Substitutions in a minibinder against a MaoC family dehydratase

A phenylalanine in a loop of the target, a MaoC family dehydratase from Hyphomicrobiales, offered both an aromatic ring to pack against and a backbone available for hydrogen bonding. Around it lay helical and strand surfaces, across which a 65-residue minibinder was modelled. All structures and outcomes described here were computed, and none was confirmed by experiment.

Target sequence: MKLYYEDIEKGAVYKTGGVTVTEDAIIRYAMDYDVQPFHVDREAAKQSIFGELVASGLHTLSLTFRLCNQEGLFTKTAVAGLGFDAVRFHAPVRPGSTLRATATVLDRRMSASRPQYGIVTWLIETHDNRGDRVLSLTMSHLQESRAASVPAPAAG

Starting binder: SEELARRLASASDDELMHSYVLFMLRLGGFDVGITSDLFPPNLTEDEQIDVYPAFQKELERRFDQ

Here is the predicted structure of the unmutated complex.
């Protein structure tokens, strides 16, 4: 899917496919990138506030944006990322959870400094297979405008 | 840069996504305290303009179906 600025309407909701998060994936990711006892050690996790092994929040973020990129939401026309904001982890991601994400358009406007681009602000939310929200964040992209690729009309 | 594009292309899926997430968190002002070998930890605004397209191109090549 290739979405130019003009195709992205405020309030629109885009959905991804799912990914099942296995215990193996949780441990492998955390051993490399976020080594906390409750992400790598079942016995330590039982003693934690989570009561079992849980995925790193960074892993949940990574999976969320992998899912978004598999849908082509941002990969073909987003020319600059302006960062994540308001990142909140609402619930743990446990082994066997299936995650799906939505991207909702909160706002859009033409870039004053780069008129071939617009700025789109997204609400990204990730839910598990029980319907619980596990992650939310906002982010903005500088998005390619289809108008920039339209030839000038003939004089007349 | 070409060097960044080569590093991203050689990264595992997990390393690529971890580094992307760190980059976007830092752009948002989060101090995550975790490093990536794929880009320097203290990017200027001008450097960020060069880094994002490299990530976007590799993400498209690798994951867009």
């Amino acid at each position: 899917m290739k979405l130019y600025y003009e195709d992205i309407e405020k309030g629109a909701v885009y959905k991804t496919g799912g990914v099942t998060v296995t215990e193996d994936a949780i441990i492998r990711y955390a051993m490399d990138y976020d080594v906390q006892p409750f992400h790598v050690d079942r016995e330590a996790a039982k003693q934690s506030i989570f009561g079992e092994l849980v995925a790193s929040g960074l892993h949940t973020l990574s999976l969320t944006f992998r899912l978004c990129n598999q849908e082509g939401l941002f990969t073909k026309t987003a020319v600059a990322g302006l960062g994540f904001d308001a990142v909140r982890f609402h619930a743990p991601v446990r082994p066997g959870s299936t995650l799906r994400a939505t991207a909702t358009v909160l706002d859009r406007r033409m870039s004053a400094s780069r008129p071939q681009y617009g700025i789109v602000t997204w609400l990204i939310e990730t839910h598990d297979n029980r319907g619980d929200r596990v992650l939310s964040l906002t982010m903005s992209h500088l998005q390619e405008s289809r108008a920039a690729s339209v030839p000038a009309p003939a004089a007349g | 840069s070409e060097e960044l594009a080569r590093r991203l292309a050689s990264a595992s899926d997990d390393e690529l996504m971890h580094s992307y997430v760190l980059f976007m968190l830092r752009l948002g002002g989060f101090d995550v305290g975790i490093t990536s070998d794929l880009f320097p930890p203290n990017l200027t605004e001008d450097e960020q303009i060069d880094v994002y397209p490299a990530f976007q191109k590799e993400l498209e090549r690798r994951f867009d179906q």

The binder's second helix ran past this residue, Phe84, and the target's Tyr29, Tyr33 and Leu61 to Arg66. Its third helix covered the target's Asn69, Thr75, Lys76 and Ala78 to Gly81. Each variant was compared with the reference, the best design up to that point. Substitutions always refer to the binder.

The E60W variant was predicted to bind much more weakly than the starting design. Glu60, in the third helix, had packed on the target's Thr75 and Lys76, whereas tryptophan gave no reliable model of the complex. A bulky, uncharged ring probably suited this polar patch poorly.

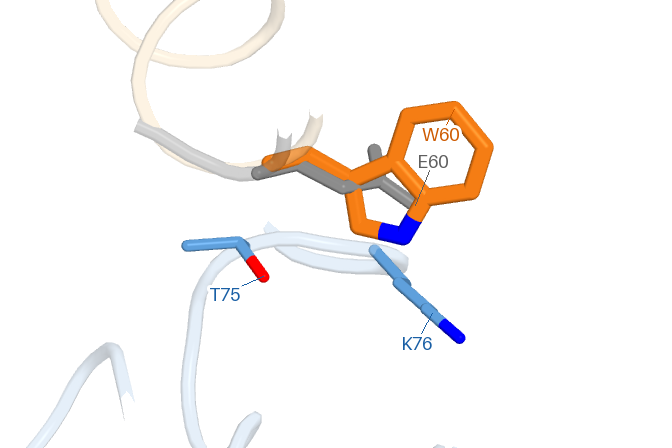
E60W beside the target's Thr75 and Lys76, with the old side chain in gray, the new one in orange and target residues in blue. Throughout, dashed lines are the polar contacts of just the one model drawn; the text counts only contacts that most of the models share.

Q65N left predicted binding essentially unchanged. The terminal glutamine had only grazed the target's Gln70, while asparagine formed a main-chain hydrogen bond with it. That bond brought no evident benefit, and the substitution was not kept.

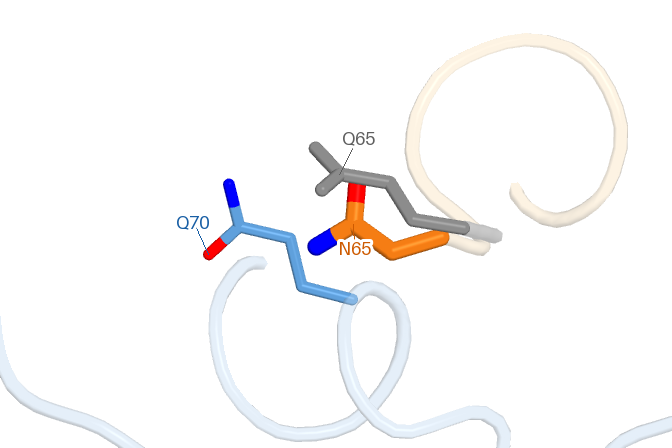
Q65N near the target's Gln70.

H18S+F63L was predicted to bind more weakly. In the second helix, serine preserved the packing of His18 on the target's Tyr29 and Tyr33 and its hydrogen bond to Tyr29. In the third, leucine gave up the packing of Phe63 on the target's Arg66 and Asn69. Both side chains were smaller, and reduced coverage may have outweighed new contacts elsewhere.

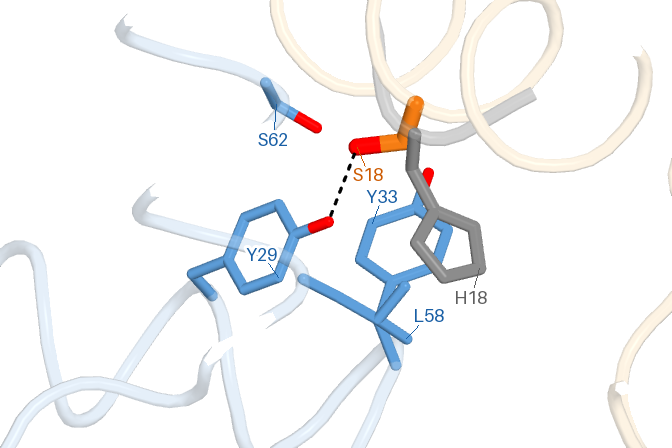
H18S with the target's Tyr29, Tyr33, Leu58 and Ser62.

L27V+D64E was predicted to bind more tightly and became the reference. Valine, in the second helix, packed on the target's Leu82 and Gly83 as leucine had. Near the binder's C-terminus, glutamate kept the salt bridge to the target's Lys76, exchanged a hydrogen bond to Thr75 for one to the Met1 backbone, and packed on Gly72. Its longer reach may have helped, although neither substitution was tested alone.

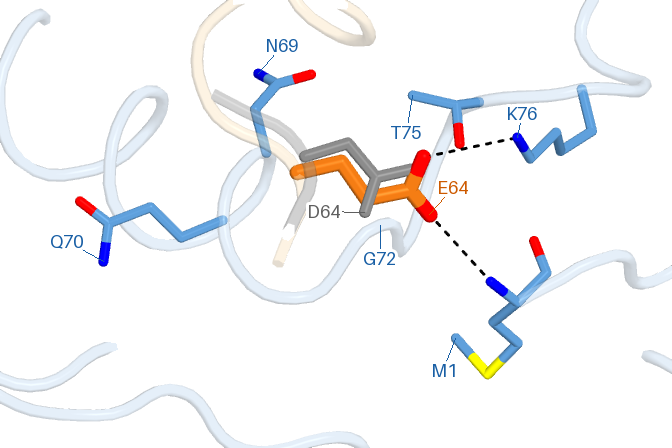
D64E among the target's Met1, Gly72, Thr75 and Lys76.

L59M was also predicted to tighten binding and was carried forward. Both side chains packed on the target's Asn69 from the third helix, but the binder's Tyr20 now reached Phe84 as well. Flexible methionine may have let the helices settle more closely against the target.

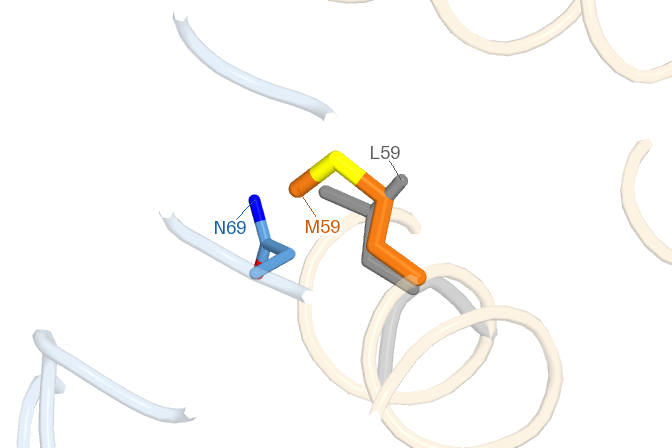
L59M against the target's Asn69.

Y20F was predicted to bind far more weakly. Phenylalanine, in the second helix, still packed on the target's Phe65 but no longer on Phe84, and the binder's Tyr52 lost contact with the target's Ala78 and His141. The tyrosine hydroxyl had shown no hydrogen bond to the target, so the contacts did not readily explain the size of its apparent contribution.

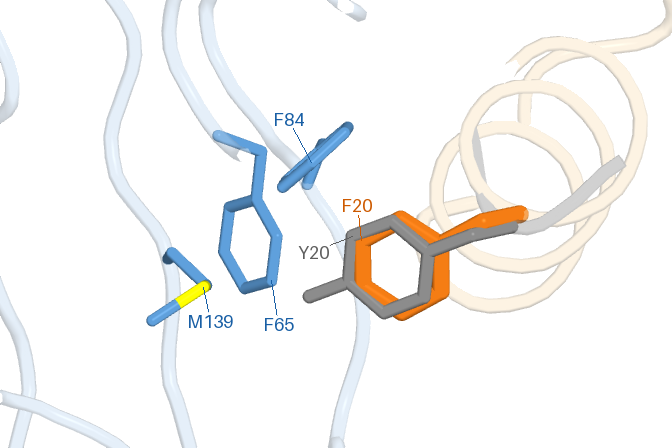
Y20F with the target's Phe65, Phe84 and Met139.

I49F+P53Q+Q65N was predicted to bind more tightly, and all three substitutions entered the reference. Ile49 had made no stable contact, whereas phenylalanine packed on the target's Ala80. Gln53 hydrogen-bonded to the backbone of the target's Val79, which proline had hardly reached. Asn65 retained a main-chain bond to Gln70 that was by then already present. Since Q65N had earlier been neutral, the gain probably came from one or both third-helix changes, which extended contact along the target strand.

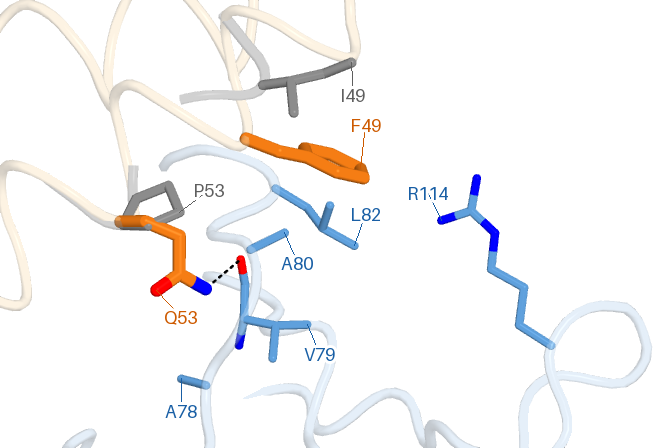
I49F and P53Q along the target's Ala78, Val79 and Ala80.

For Y52F+Q56M, predicted binding was about the same, and the reference stood. Phe52 kept the packing on the target's Ala78 to Gly81 and packed on His141 instead of hydrogen-bonding to it. Met56 traded a hydrogen bond to the target's Asn69 for packing on Thr75. Nonpolar contact seemingly substituted for polar contact in this part of the third helix.

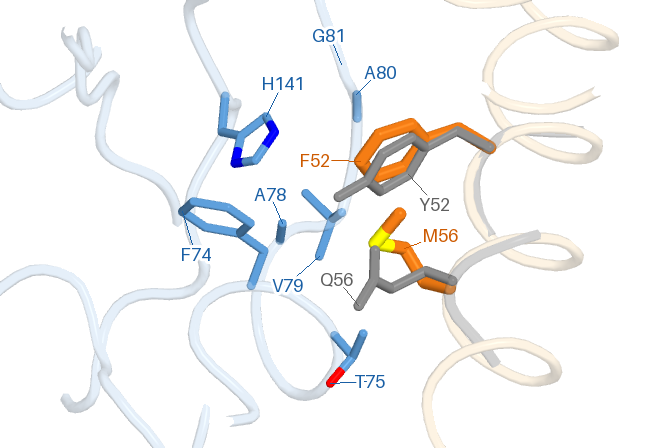
Y52F and Q56M with the target's Thr75, Ala78 to Gly81 and His141.

Y52F alone likewise made no appreciable difference to predicted binding. The ring again covered the target's Ala78 to Gly81 and His141, suggesting that this hydroxyl, unlike that of the binder's Tyr20, was dispensable. Tyrosine remained in the reference.

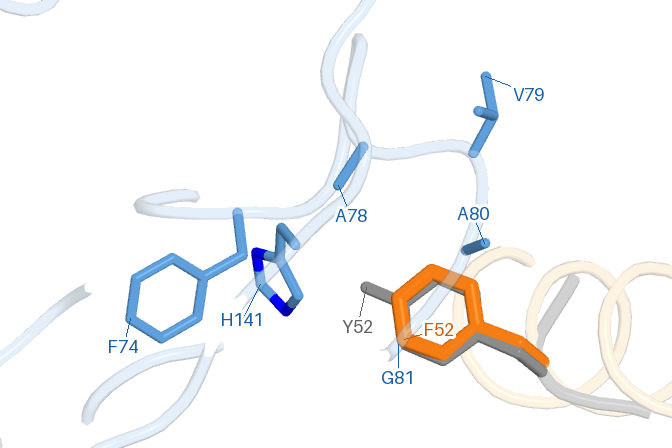
Y52F beside the target's Ala78 to Gly81 and His141.

L25Y+Y52E was predicted to bind much more weakly, and no dependable pose emerged. Leu25, in the second helix, had packed on the target's Phe84, and Tyr52 on the small, nonpolar residues around Ala80. Tyrosine may have crowded the first site, or glutamate may have placed an unpaired charge in the second.

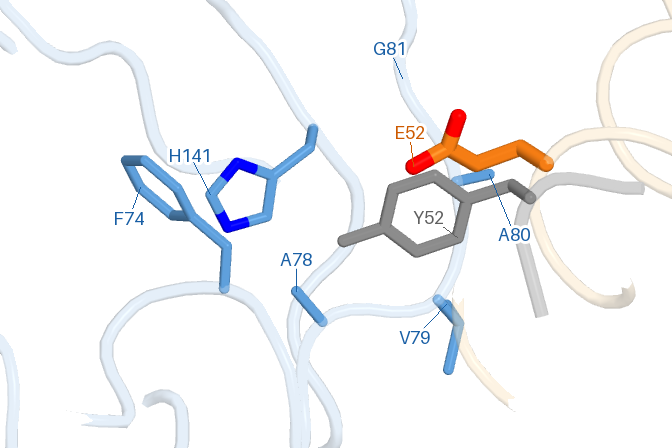
Y52E with the target's Ala78 to Gly81 and His141.

With V21N, predicted binding was far weaker, and the complex could not be modelled with confidence. Val21 had projected from the second helix onto the target's Leu61, Ser62 and Phe84. An amide in this largely hydrophobic recess would probably shed water without finding enough hydrogen-bond partners.

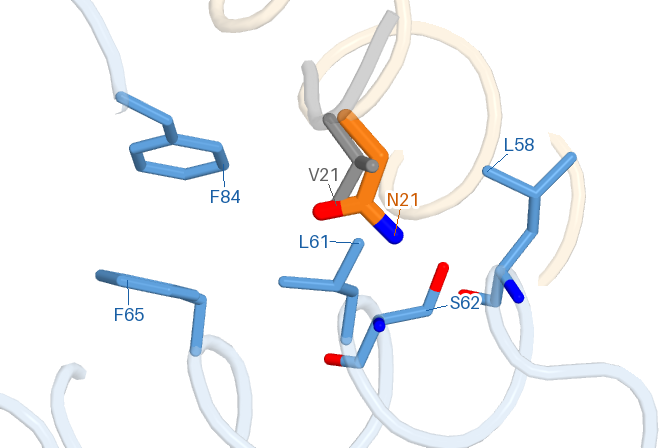
V21N laid onto the reference pose, among the target's Leu61, Ser62, Phe65 and Phe84.

E15V+M17S was predicted to bind much more weakly. Early in the second helix, Val15 lost the backbone hydrogen bond that Glu15 had made to the target's Tyr33. Met17 had spanned the target's Ser62, Phe65 and Arg66, but serine reached only Ser62. Either loss could have loosened this end of the helix.

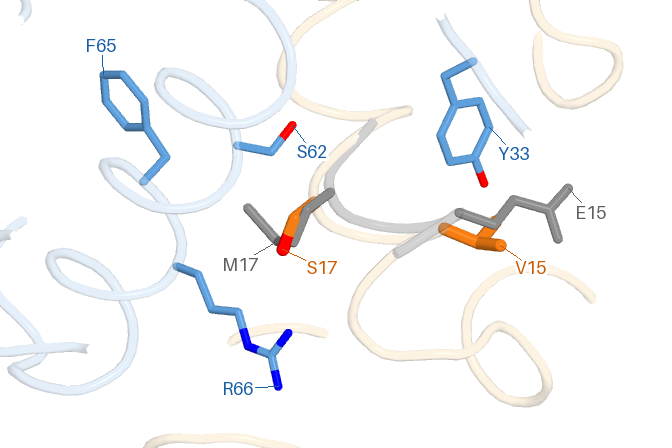
E15V and M17S with the target's Tyr33, Ser62, Phe65 and Arg66.

A much weaker interaction was predicted for Q53R+E60K. Arg53 lacked the glutamine's hydrogen bond to the target's Val79 backbone, while Lys60 packed on Thr75 as glutamate had. Reversing the charge near the target's Lys76 may have been unfavorable, but its effect could not be separated from that of the lost bond.

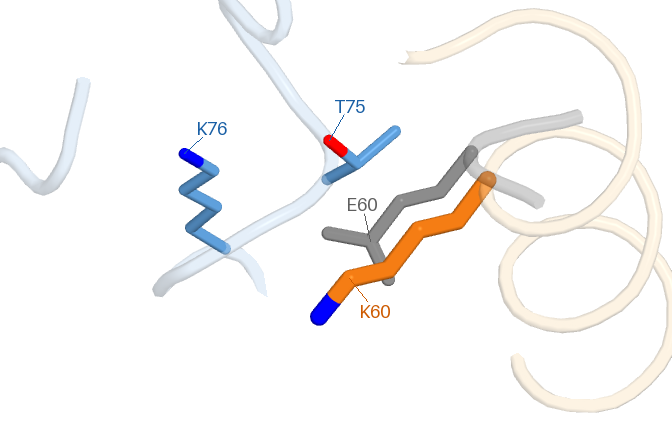
E60K near the target's Thr75 and Lys76.

F30H was predicted to bind about as tightly as the reference and was not adopted. In the loop after the second helix, Phe30 had packed on the target's Val87, whereas histidine merely brushed Phe84 and Asp85. The Val87 contact therefore seemed peripheral, although added packing by the binder's Tyr20 and Tyr52 may have compensated.

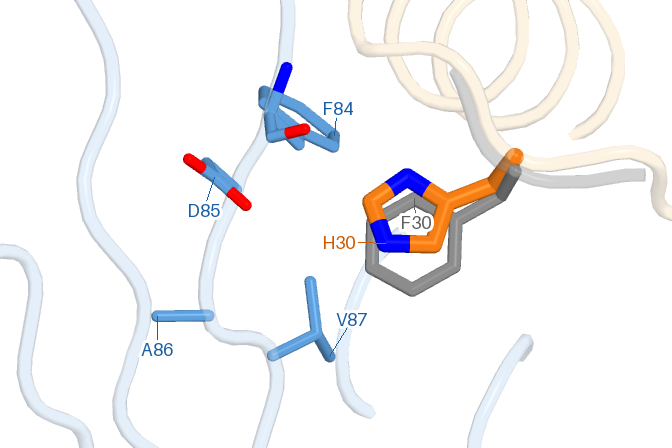
F30H beside the target's Phe84 to Val87.

E15D+L25A was predicted to bind far more weakly. Asp15 kept the backbone hydrogen bond to the target's Tyr33 and added a side-chain bond, and Ala25 still touched Phe84. However, the binder's Met24 lost its main-chain bond to Phe84, and its Phe30 left the target's Val87. Alanine may have been too small to seat the helix against this loop, though aspartate could also have contributed.

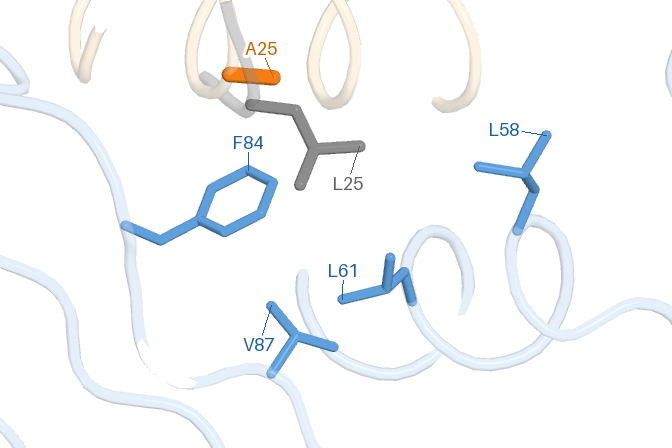
L25A with the target's Leu58, Leu61, Phe84 and Val87.

The M24Q+M59T+E64H variant was predicted to bind much more weakly. Gln24 retained the main-chain bond to the target's Phe84 and gained a hydrogen bond to the Gly83 backbone and contact with Phe65, but left Gly81. Thr59 packed on the target's Asn69 and Thr75, while His64 lost the salt bridge to Lys76. The new contacts apparently did not offset the removal of two methionines and an acid.

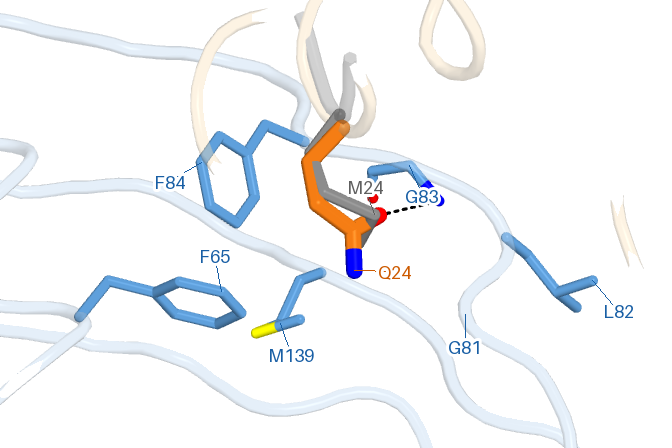
M24Q with the target's Phe65 and Gly81 to Phe84.

S12N+F49Y+F63W was predicted to bind more weakly. Asn12, in a binder loop, remained at the fringe of the target's Tyr33. Tyr49 added packing on the target's Arg114 and Leu142, and Trp63 on Gln70, each keeping its earlier contact. The broader footprint thus gave no explanation for the decline.

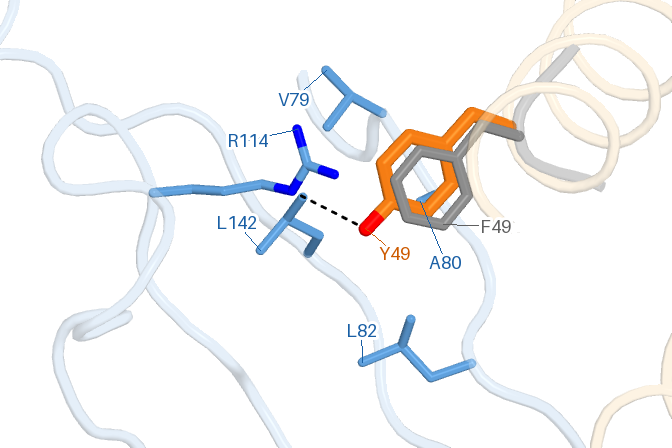
F49Y among the target's Ala80, Arg114 and Leu142.

For H18Q+M24I, predicted binding was far weaker. Gln18 still hydrogen-bonded to the target's Tyr29 but no longer packed on it. Ile24 lost both the Gly81 contact and the main-chain bond to Phe84, and the binder's Val21 also left Phe84. A branched side chain may have fitted the glycine-rich surface less well than methionine, although the missing histidine ring could have mattered too.

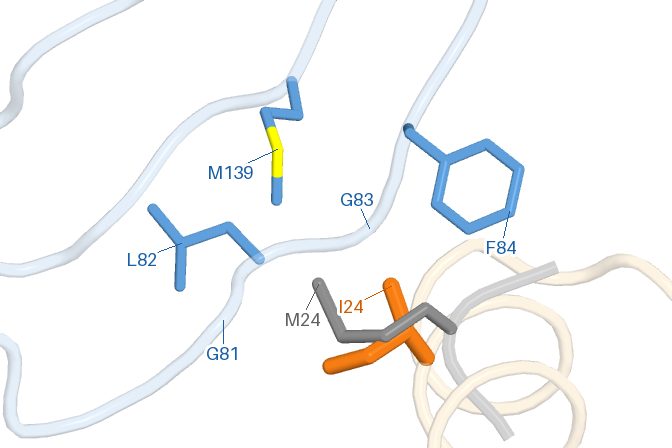
M24I against the target's Gly81 to Phe84.

M17K+E60K+F63K was predicted to bind much more weakly and yielded no trustworthy pose. Met17 and Phe63 had both packed on the target's Arg66, and Glu60 on Thr75, next to Lys76. Lysines at these positions plausibly replaced favorable packing with electrostatic repulsion.

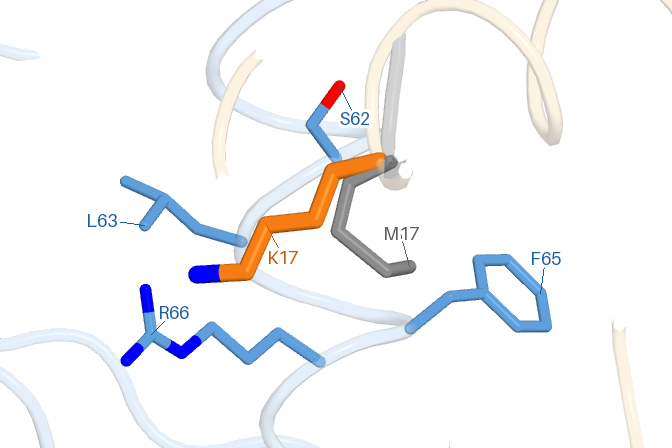
M17K laid onto the reference pose, beside the target's Ser62, Phe65 and Arg66.

The best design overall carried L27V+I49F+P53Q+L59M+D64E+Q65N. Its interface was modelled with confidence, and it was predicted to bind much more tightly than the starting design.

Final binder: SEELARRLASASDDELMHSYVLFMLRVGGFDVGITSDLFPPNLTEDEQFDVYQAFQKEMERRFEN

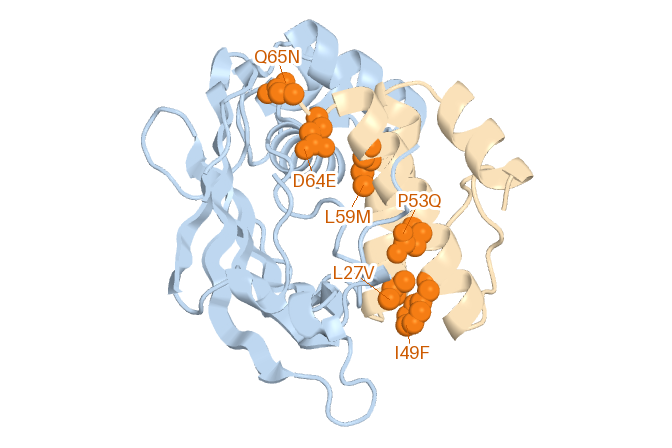
The final complex, with the target in pale blue, the binder in pale orange and side chains that differ from the start as orange spheres.

Taken together, the predictions favored a second helix that met the target's Leu61, Phe65 and Phe84 with a nonpolar Val21 and a complete Tyr20, hydroxyl included. Combined substitutions suggested, less directly, keeping Met17, Met24 and Leu25 in this core, along with the main-chain bond to Phe84 and the His18 ring against the target's Tyr29 and Tyr33. On the third helix, the predictions favored methionine at position 59 and accepted either tyrosine or phenylalanine at 52. The best design also placed Phe49 and Gln53 along the target's Val79 and Ala80, Phe63 on its Arg66, and acidic residues at 60 and 64 near its Thr75 and Lys76. Binder positions 30, 56 and 65 tolerated the changes tried. The predictions argued against polar or much smaller side chains in the hydrophobic core, tryptophan at position 60, and added positive charge near the target's Arg66 and Lys76.